An isoleucine set among prolines, in a loop between two strands, was the most distinctive residue of the site studied on sll1512, an uncharacterized HTH-type transcriptional regulator from Synechocystis sp. The site also took in helices bearing threonines and charged side chains. The binder was an antibody Fv, and each trial mutated the best design so far, the incumbent, and was compared with it. Every structure and outcome here reflects a computed view of the interface, not a laboratory measurement.

The target sequence was: MEKVFPHTAMTQANADPCFETGHICPIQHVVDLLDNKWSILVLRELFKGQRRTGQLLDALPGCSTKTLTLRLRQLETHGIINRDVYPEIPPRVEYSLTARGREIQPVLIAMHKLGSDWLEQESCECSLLTGEGPN

The starting Fv was: VH: EVQLVQSGAEVKKPGSSVKVSCKASGGSFSSYLSSWVRQAPGQGLEWMGVIYPAAGVTNYAQKFQGRVTITADESTSTAYMELSSLRSEDTAVYYCARQEYGDFVYYFAYWGQGTLVTVSS VL: NFMLTQPHSVSESPGKTVTISCTRSSGSIDDNFVQWYQQRPGSAPTTVIYEDSNRPSGVPDRFSGSIDSSSNSASLTISGLKTEDEADYYCQSYDISSDSFVFGGGTKLTVL

In silico complex, binder last:
Amino acid sequence: MEKVFPHTAMTQANADPCFETGHICPIQHVVDLLDNKWSILVLRELFKGQRRTGQLLDALPGCSTKTLTLRLRQLETHGIINRDVYPEIPPRVEYSLTARGREIQPVLIAMHKLGSDWLEQESCECSLLTGEGPN
Amino acid sequence: EVQLVQSGAEVKKPGSSVKVSCKASGGSFSSYLSSWVRQAPGQGLEWMGVIYPAAGVTNYAQKFQGRVTITADESTSTAYMELSSLRSEDTAVYYCARQEYGDFVYYFAYWGQGTLVTVSS
Amino acid sequence: NFMLTQPHSVSESPGKTVTISCTRSSGSIDDNFVQWYQQRPGSAPTTVIYEDSNRPSGVPDRFSGSIDSSSNSASLTISGLKTEDEADYYCQSYDISSDSFVFGGGTKLTVL
């Protein structure tokens, strides 16, 4: 039995208290932070440890420099990642998770588990989250 | 509040070299890039090259490879551009410009006033 | 290697709106940010838009920048045109493959 049914915009929108009162829906709040696949995939890489910009680009084929820069700034602005500039020769910019950023780990672990379950049927592999862990 | 002041206009003969200076004031310099951009009369802007003074690393546009040398003296907050083997086509206004280092290196936030270099016999 | 193509000139009356286009010849306009510089006659360029759509402090909000991915172009829009807006305008982007800064050919804006 298919669960597809016609939607009336009035019925669905009006039934959700998060839309009617200016109340901030907790799920919507997280979605606003993680609303792009590149934001999520950047976080996946940062759970593996500190990364330079070039390492992130290499790990995320198809992500443009502009896209990566915007995603990193959004994450930094929301307190999810640190950006550290080291005055070395040559100069080095590194990104790492904050304590607040590490709180996202259960979400990514759940995504990884679901994807692993589905991909066992599709012969597709993806790196596990193998970083040094939260700290 | 970075201000860039360049050396004065120069008249040069073909085959000679010119060295233009660009002195910065009012900023921290360990986290910036210094670029040079030129503009021939009635023409558009043309990027020549960049230096990261803290590391002494340079990158030059292919058109100027072998003729341009960009240097910096951190003790005087001064960048230099030297262009050799001058031709009449090198007559232009030469600008220095500053960029913030890090993830924000894609635009020229501050510009010098320009230095006219005229190459004529 | 790519080029940024701008119209050679545009004109419009005071109080009206003008849009200056900047079309990228190969690769995607979305690969890196686009900047816009204003150059009044006899003066050095100044930044009016950086990173596609941001205005530096002191630039009036009647200047706006946008990206149109479908036409592979950026645009500078100036509303409420003033005679002081008469200048040359240059777009600029970065070519990752050659580590080079690329300027458009420039557009002369005349305010009639």

Numbering runs sequentially along each chain, without an antibody scheme. Binder residues are marked heavy-chain or light-chain, and all others belong to the target.

The first trial combined heavy-chain Gly102→Tyr and Phe104→Tyr, and was predicted to improve binding. The starting Fv could not be placed reliably on the target, whereas this variant could. In CDR-H3, heavy-chain Tyr102 lay against Thr69, Arg73 and Arg83 and hydrogen-bonded to Glu76, while heavy-chain Tyr104 rested on Thr53, Leu57 and Thr65. The rings plausibly anchored the loop, though their shares were not separated. This design became the incumbent.

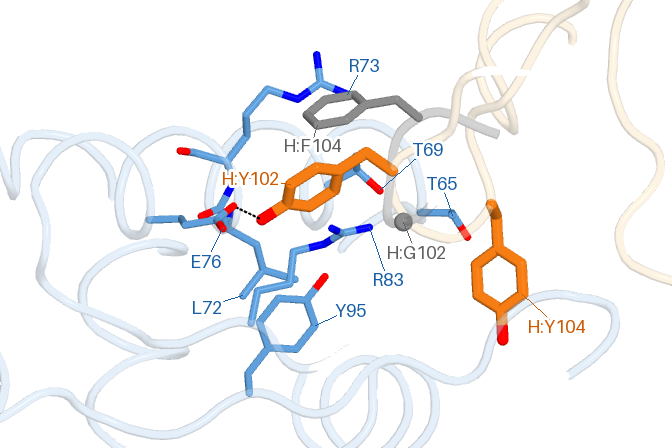
Heavy-chain Gly102→Tyr and Phe104→Tyr near Thr65, Thr69, Arg73, Glu76 and Arg83, with the old binder overlaid on the new pose, old side chains gray, new ones orange and target residues blue. The close-ups each come from a single predicted structure, whose polar contacts are dashed; the discussion ignores those that don't recur across predictions.

With light-chain Glu51→Thr and Ile96→Gln, predicted affinity fell sharply. The glutamate had formed a salt bridge with Arg73 and the isoleucine had leaned on Thr65; without them, no dependable pose emerged. Loss of the charge pair, the nonpolar contact or both may have been responsible, and the incumbent stood.

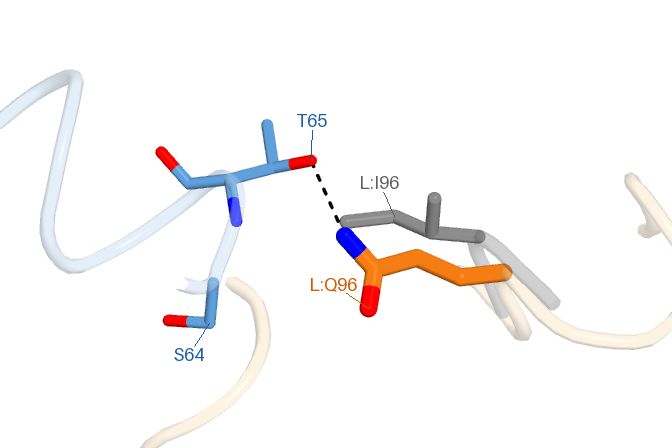
Light-chain Ile96→Gln beside Ser64 and Thr65, with the old binder overlaid on the new pose.

Heavy-chain Glu100→Tyr left predicted binding about the same. The glutamate had made no consistent contact, and the tyrosine only grazed Arg73. Hydrogen bonds to Thr65 and the Pro91 backbone appeared elsewhere, but heavy-chain Asp103 lost its bond to Thr53, so gains and losses may have cancelled. The mutation was not adopted.

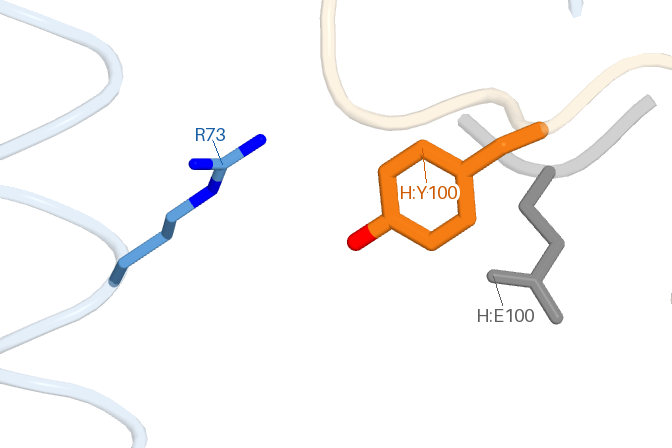
Heavy-chain Glu100→Tyr beside Arg73.

Light-chain Asp31→Glu was predicted to be harmless but brought no gain. The aspartate had brushed Thr65 and Lys66, whereas the glutamate formed a backbone-to-backbone hydrogen bond with Lys66, which made no direct use of its longer side chain. Heavy-chain Asp103 gained contacts with Thr69 and Arg73 as heavy-chain Tyr102 lost them. The incumbent was retained.

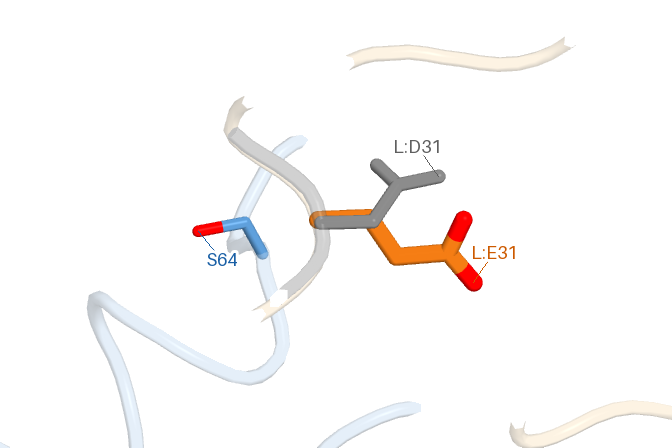
Light-chain Asp31→Glu beside Ser64.

The pairing of heavy-chain Asn59→Tyr with Tyr102→Ala was predicted to impair binding severely, and was discarded. The asparagine had scarcely reached Ile89, but the tyrosine had engaged Thr69, Arg73, Glu76 and Arg83, a span no methyl group could cover. That truncation was the likelier reason the Fv lacked a credible placement, although added bulk near Ile89 could have contributed.

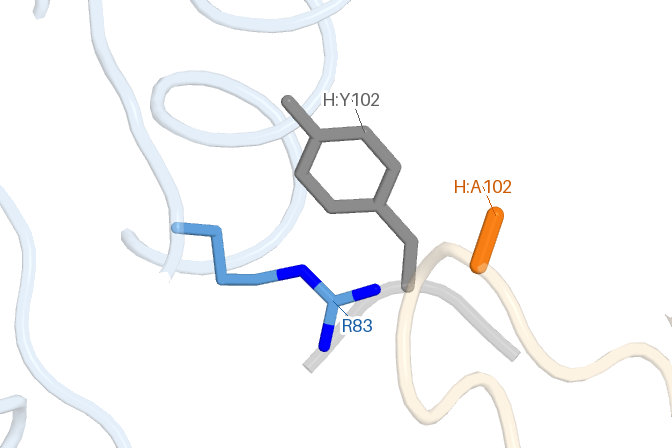
Heavy-chain Tyr102→Ala near Arg83, with the old binder overlaid on the new pose.

Heavy-chain Tyr104→Trp and light-chain Phe33→Asp together lowered predicted affinity greatly. The tyrosine had sat against Thr53, Leu57 and Thr65, and the phenylalanine against Lys66 and Leu70; afterwards the whole pose was uncertain. An indole may have been too large, or a carboxylate ill suited to lie beside leucine. Neither was kept.

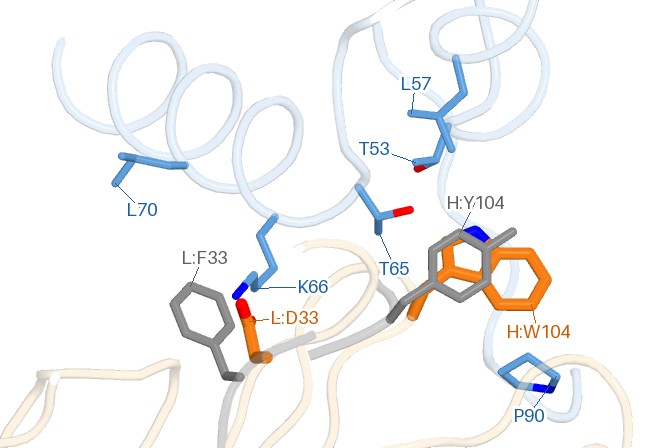
Heavy-chain Tyr104→Trp and light-chain Phe33→Asp among Thr53, Leu57, Thr65, Lys66 and Leu70.

Light-chain Ile29→Glu was predicted to be harmful. A marginal contact with Lys66 became a hydrogen bond from the binder's backbone, but neighbouring light-chain Asp30 lost its salt bridge to that lysine, and heavy-chain Val105 left Thr69. Replacing a hydrophobic residue with a charged one may have unsettled CDR-L1. The isoleucine stayed.

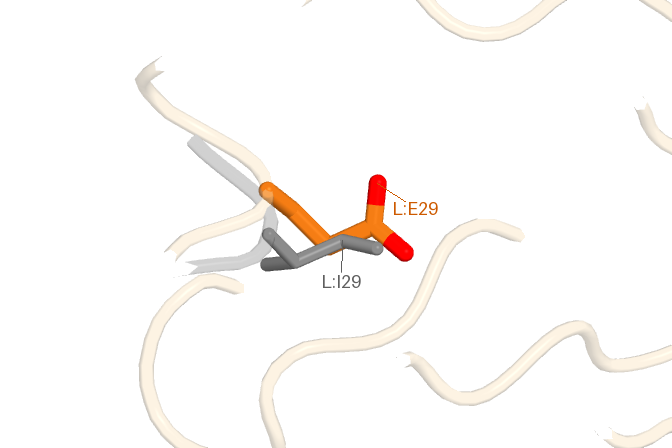
Light-chain Ile29→Glu, with no target residue close enough to be drawn.

After light-chain Asp30→Gly, predicted affinity fell. The salt bridge with Lys66 gave way to glancing contacts with Ser64 and Lys66, and heavy-chain Tyr102 lost its hold on Thr69, Glu76 and Arg83. Like the preceding trial, this suggested that Lys66 benefited from an acidic partner, though glycine's flexibility could also have mattered. The mutation was dropped.

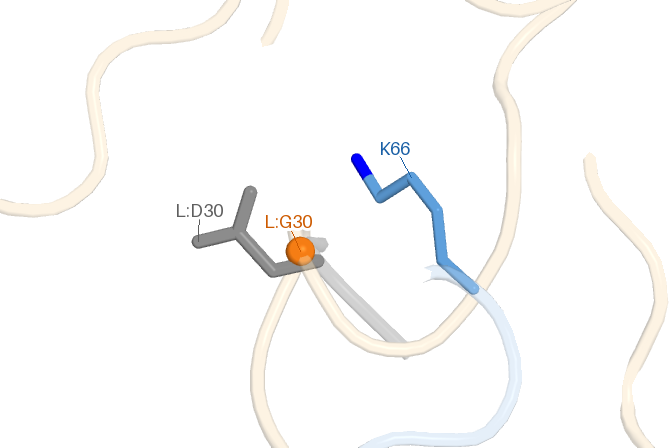
Light-chain Asp30→Gly beside Lys66.

In CDR-H2, heavy-chain Ala55→Ser and Val57→Ala were predicted to be helpful. The serine preserved the contact with Pro87 and added a hydrogen bond to its backbone, while the new alanine met both Glu88 and Ile89, where valine had met only Ile89. Small side chains probably suited a close approach to this proline-rich loop, whose carbonyls can accept a bond from a hydroxyl. Both mutations were carried forward.

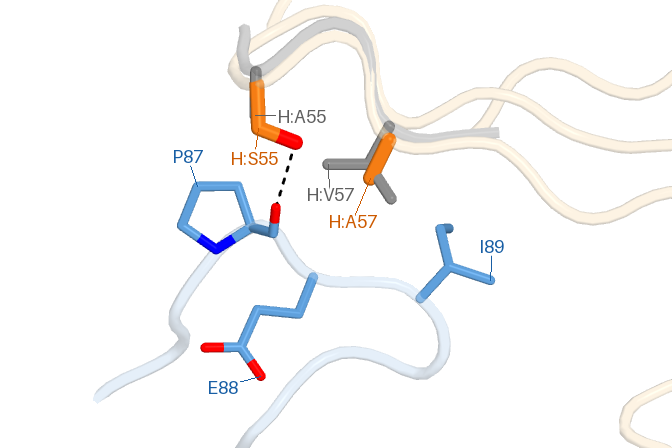
Heavy-chain Ala55→Ser and Val57→Ala beside Pro87, Glu88 and Ile89.

Heavy-chain Tyr52→Phe raised predicted affinity slightly. The ring remained against Pro87, Ile89 and Pro91 and exchanged Glu88 for Val85. These nonpolar neighbours may have favored a ring without a hydroxyl, and the phenylalanine joined the incumbent.

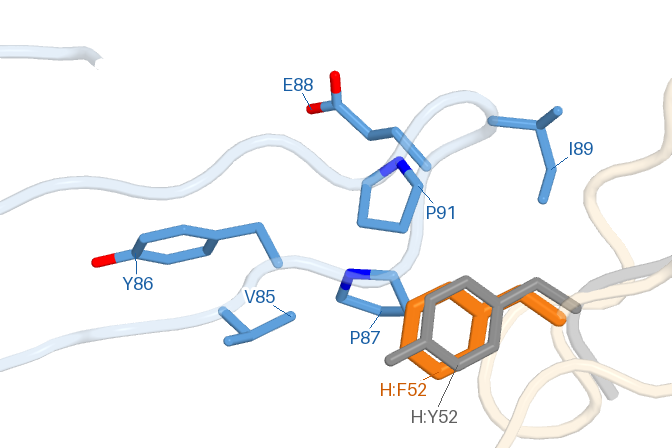
Heavy-chain Tyr52→Phe among Val85, Pro87, Glu88, Ile89 and Pro91.

The next trial, heavy-chain Val105→Ile with Ala109→Asp, was predicted to improve binding, and both mutations were kept. The isoleucine touched Thr69 just as the valine had, and neither alanine nor aspartate made lasting contact with the target. The contacts therefore did not explain the gain; a snugger fit or an altered CDR-H3 base remained conjectures.

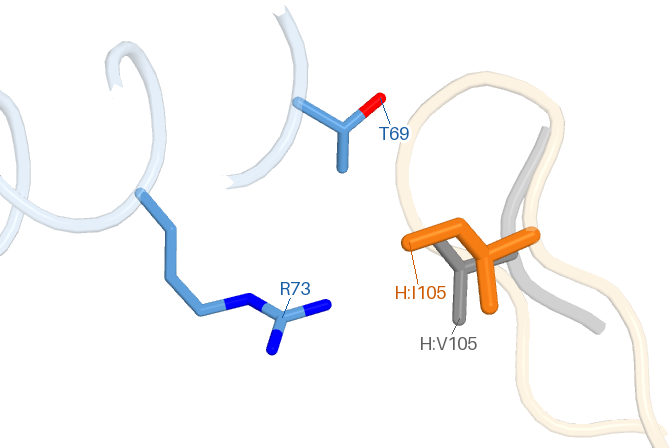
Heavy-chain Val105→Ile near Thr69 and Arg73.

When heavy-chain Glu100→Tyr was tried on this incumbent, predicted affinity rose greatly. Where the glutamate had no stable partner, the tyrosine now hydrogen-bonded to Arg73. The backbone of light-chain Asp31 also bonded to Thr65, while heavy-chain Tyr102 left Thr69. Because the same mutation had earlier been neutral, the intervening changes had presumably positioned the loop so that tyrosine could engage the arginine. The variant became the incumbent.

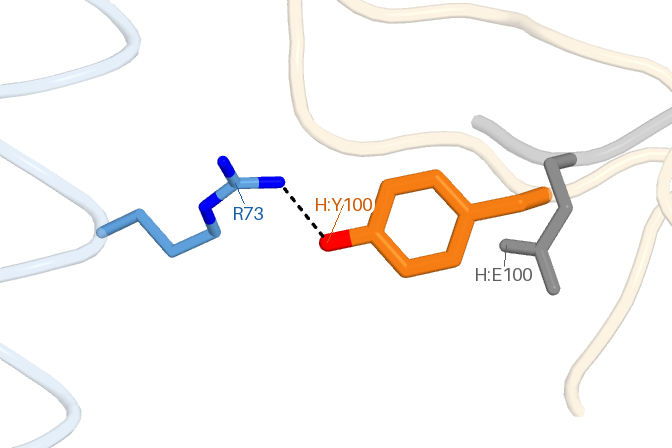
Heavy-chain Glu100→Tyr shown with Arg73.

Heavy-chain Asp103→Asn and Tyr104→Asn were predicted to be very harmful. The aspartate had nestled among Thr53, Thr69, Val93 and Tyr95, hydrogen-bonding to Thr53 and Tyr95 and forming a salt bridge with Arg83. Its neutral replacement kept only Thr69 and Tyr95. The other asparagine retained Thr65 and bonded to Thr69, but lost the ring's contact with Thr53. Charge and aromatic surface disappeared together, so neither could be blamed alone, and the pair was rejected.

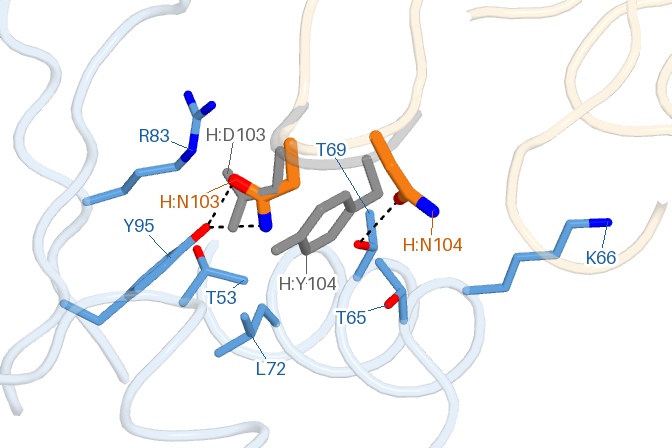
Heavy-chain Asp103→Asn and Tyr104→Asn among Thr53, Thr65, Thr69, Arg83 and Tyr95.

Heavy-chain Ala57→Ser with light-chain Asp99→Asn made no appreciable difference to predicted binding. The serine stayed against Glu88 and Ile89 and added a hydrogen bond to the Pro87 backbone, perhaps offset by heavy-chain Asn59 parting from Ile89. The light-chain residue touched Pro90 whether charged or neutral. Neither mutation was taken up.

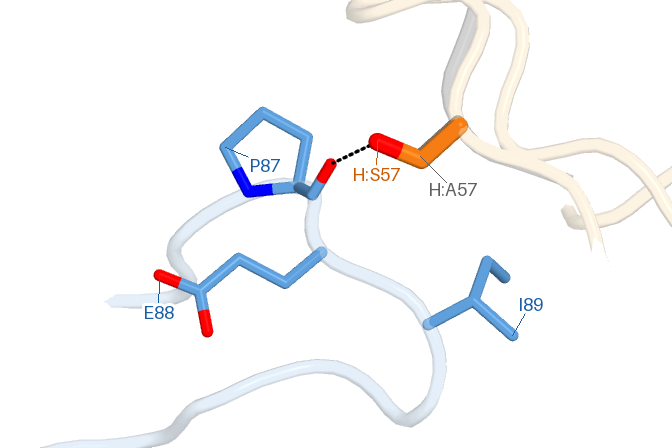
Heavy-chain Ala57→Ser beside Pro87, Glu88 and Ile89.

The reversion heavy-chain Tyr102→Gly caused a steep fall in predicted affinity. The tyrosine had covered Leu72, Arg73, Glu76 and Arg83, with hydrogen bonds to Glu76 and the Leu72 backbone. Glycine offered only a bond from its own backbone to Arg83. The pose shifted, and CDR-H2 lost contacts with Val85, Pro87 and Pro91. This single mutation implied that the tyrosine helped orient the whole Fv, and the incumbent stood.

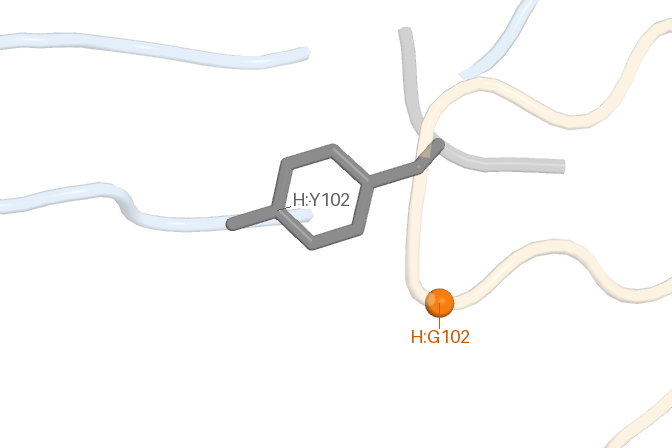
Heavy-chain Tyr102→Gly, with the old binder overlaid on the new pose and no target residue near enough to be drawn.

Heavy-chain Asp103→Gln was predicted to impair binding. Glutamine reproduced the hydrogen bonds to Thr53 and Tyr95 and the contacts with Thr69 and Val93, but could not form the salt bridge with Arg83. New contacts at the target's N-terminus did not compensate. The missing charge was the simplest explanation, although the side chain was also longer. Aspartate was retained.

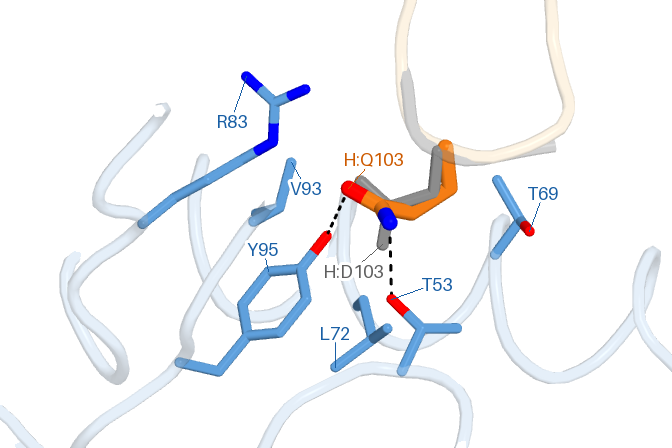
Heavy-chain Asp103→Gln among Thr53, Thr69, Arg83, Val93 and Tyr95.

With heavy-chain Ala54→Val and Tyr104→Leu, predicted affinity declined. Valine met Pro87 as alanine had, whereas leucine kept Thr65 but no longer reached Thr53. Heavy-chain Asp103 also lost its salt bridge with Arg83 and its packing against Tyr95. The aromatic ring may have braced that neighbour, though an effect of the valine could not be excluded. Both mutations were set aside.

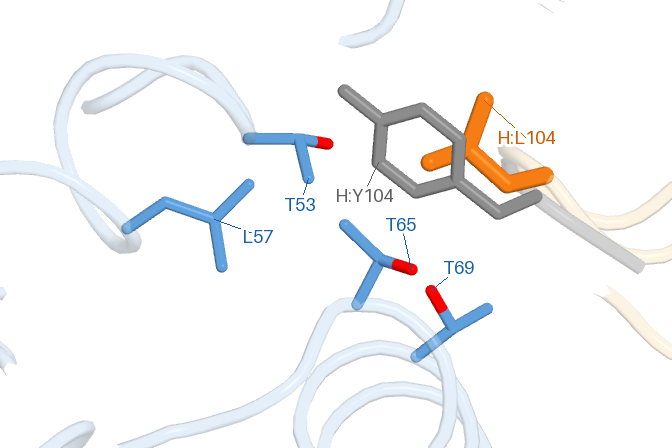
Heavy-chain Tyr104→Leu near Thr53, Leu57, Thr65 and Thr69.

Heavy-chain Tyr104→Phe and Ile105→Val, both returns to starting residues, were predicted to be harmful and were not kept. Phenylalanine maintained the contacts with Thr53 and Thr65 and added Leu57, and valine still touched Thr69. The contacts gave no reason for the loss, which could have come from the missing hydroxyl, the smaller aliphatic side chain or both.

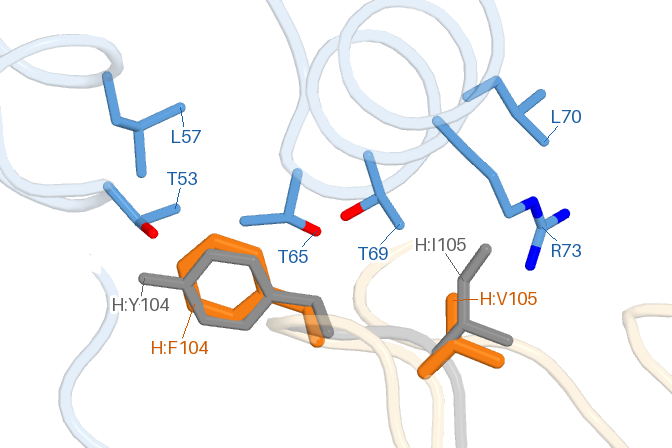
Heavy-chain Tyr104→Phe and Ile105→Val near Thr53, Leu57, Thr65 and Thr69.

The best design overall thus carried heavy-chain Tyr52→Phe, Ala55→Ser, Val57→Ala, Glu100→Tyr, Gly102→Tyr, Phe104→Tyr, Val105→Ile and Ala109→Asp, with the light chain unchanged. Its interface was modelled with confidence, and it was predicted to bind far better than the starting Fv.

Its sequence was: VH: EVQLVQSGAEVKKPGSSVKVSCKASGGSFSSYLSSWVRQAPGQGLEWMGVIFPASGATNYAQKFQGRVTITADESTSTAYMELSSLRSEDTAVYYCARQYYYDYIYYFDYWGQGTLVTVSS VL: NFMLTQPHSVSESPGKTVTISCTRSSGSIDDNFVQWYQQRPGSAPTTVIYEDSNRPSGVPDRFSGSIDSSSNSASLTISGLKTEDEADYYCQSYDISSDSFVFGGGTKLTVL

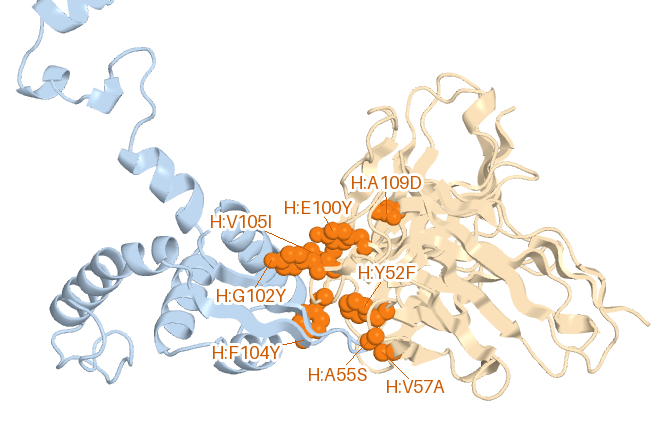
The whole final complex, with the target pale blue, the binder pale orange and side chains that differ from the start as orange spheres.

Taken together, the predictions favored an interface carried by CDR-H3. The clearest preferences, each supported by a single mutation, were for heavy-chain Tyr102 spanning Leu72, Arg73, Glu76 and Arg83, a carboxylate at heavy-chain position 103 facing Arg83, and heavy-chain Tyr100, provided it could bond to Arg73. Tyrosine and isoleucine were favored at heavy-chain positions 104 and 105, though only on the evidence of paired mutations. Against the proline-rich loop, the predictions leaned slightly toward a nonpolar ring at heavy-chain position 52 and favored small residues at heavy-chain positions 55 and 57, the former able to donate a hydrogen bond.

They also favored keeping the light-chain acids facing Lys66 and Arg73 and the hydrophobic light-chain Ile29, along with light-chain Phe33 and Ile96, which were changed only alongside other residues. The changes they disfavored were stripping rings from CDR-H3, neutralizing acids paired with the target's basic residues, and putting charges in place of the hydrophobic residues of CDR-L1.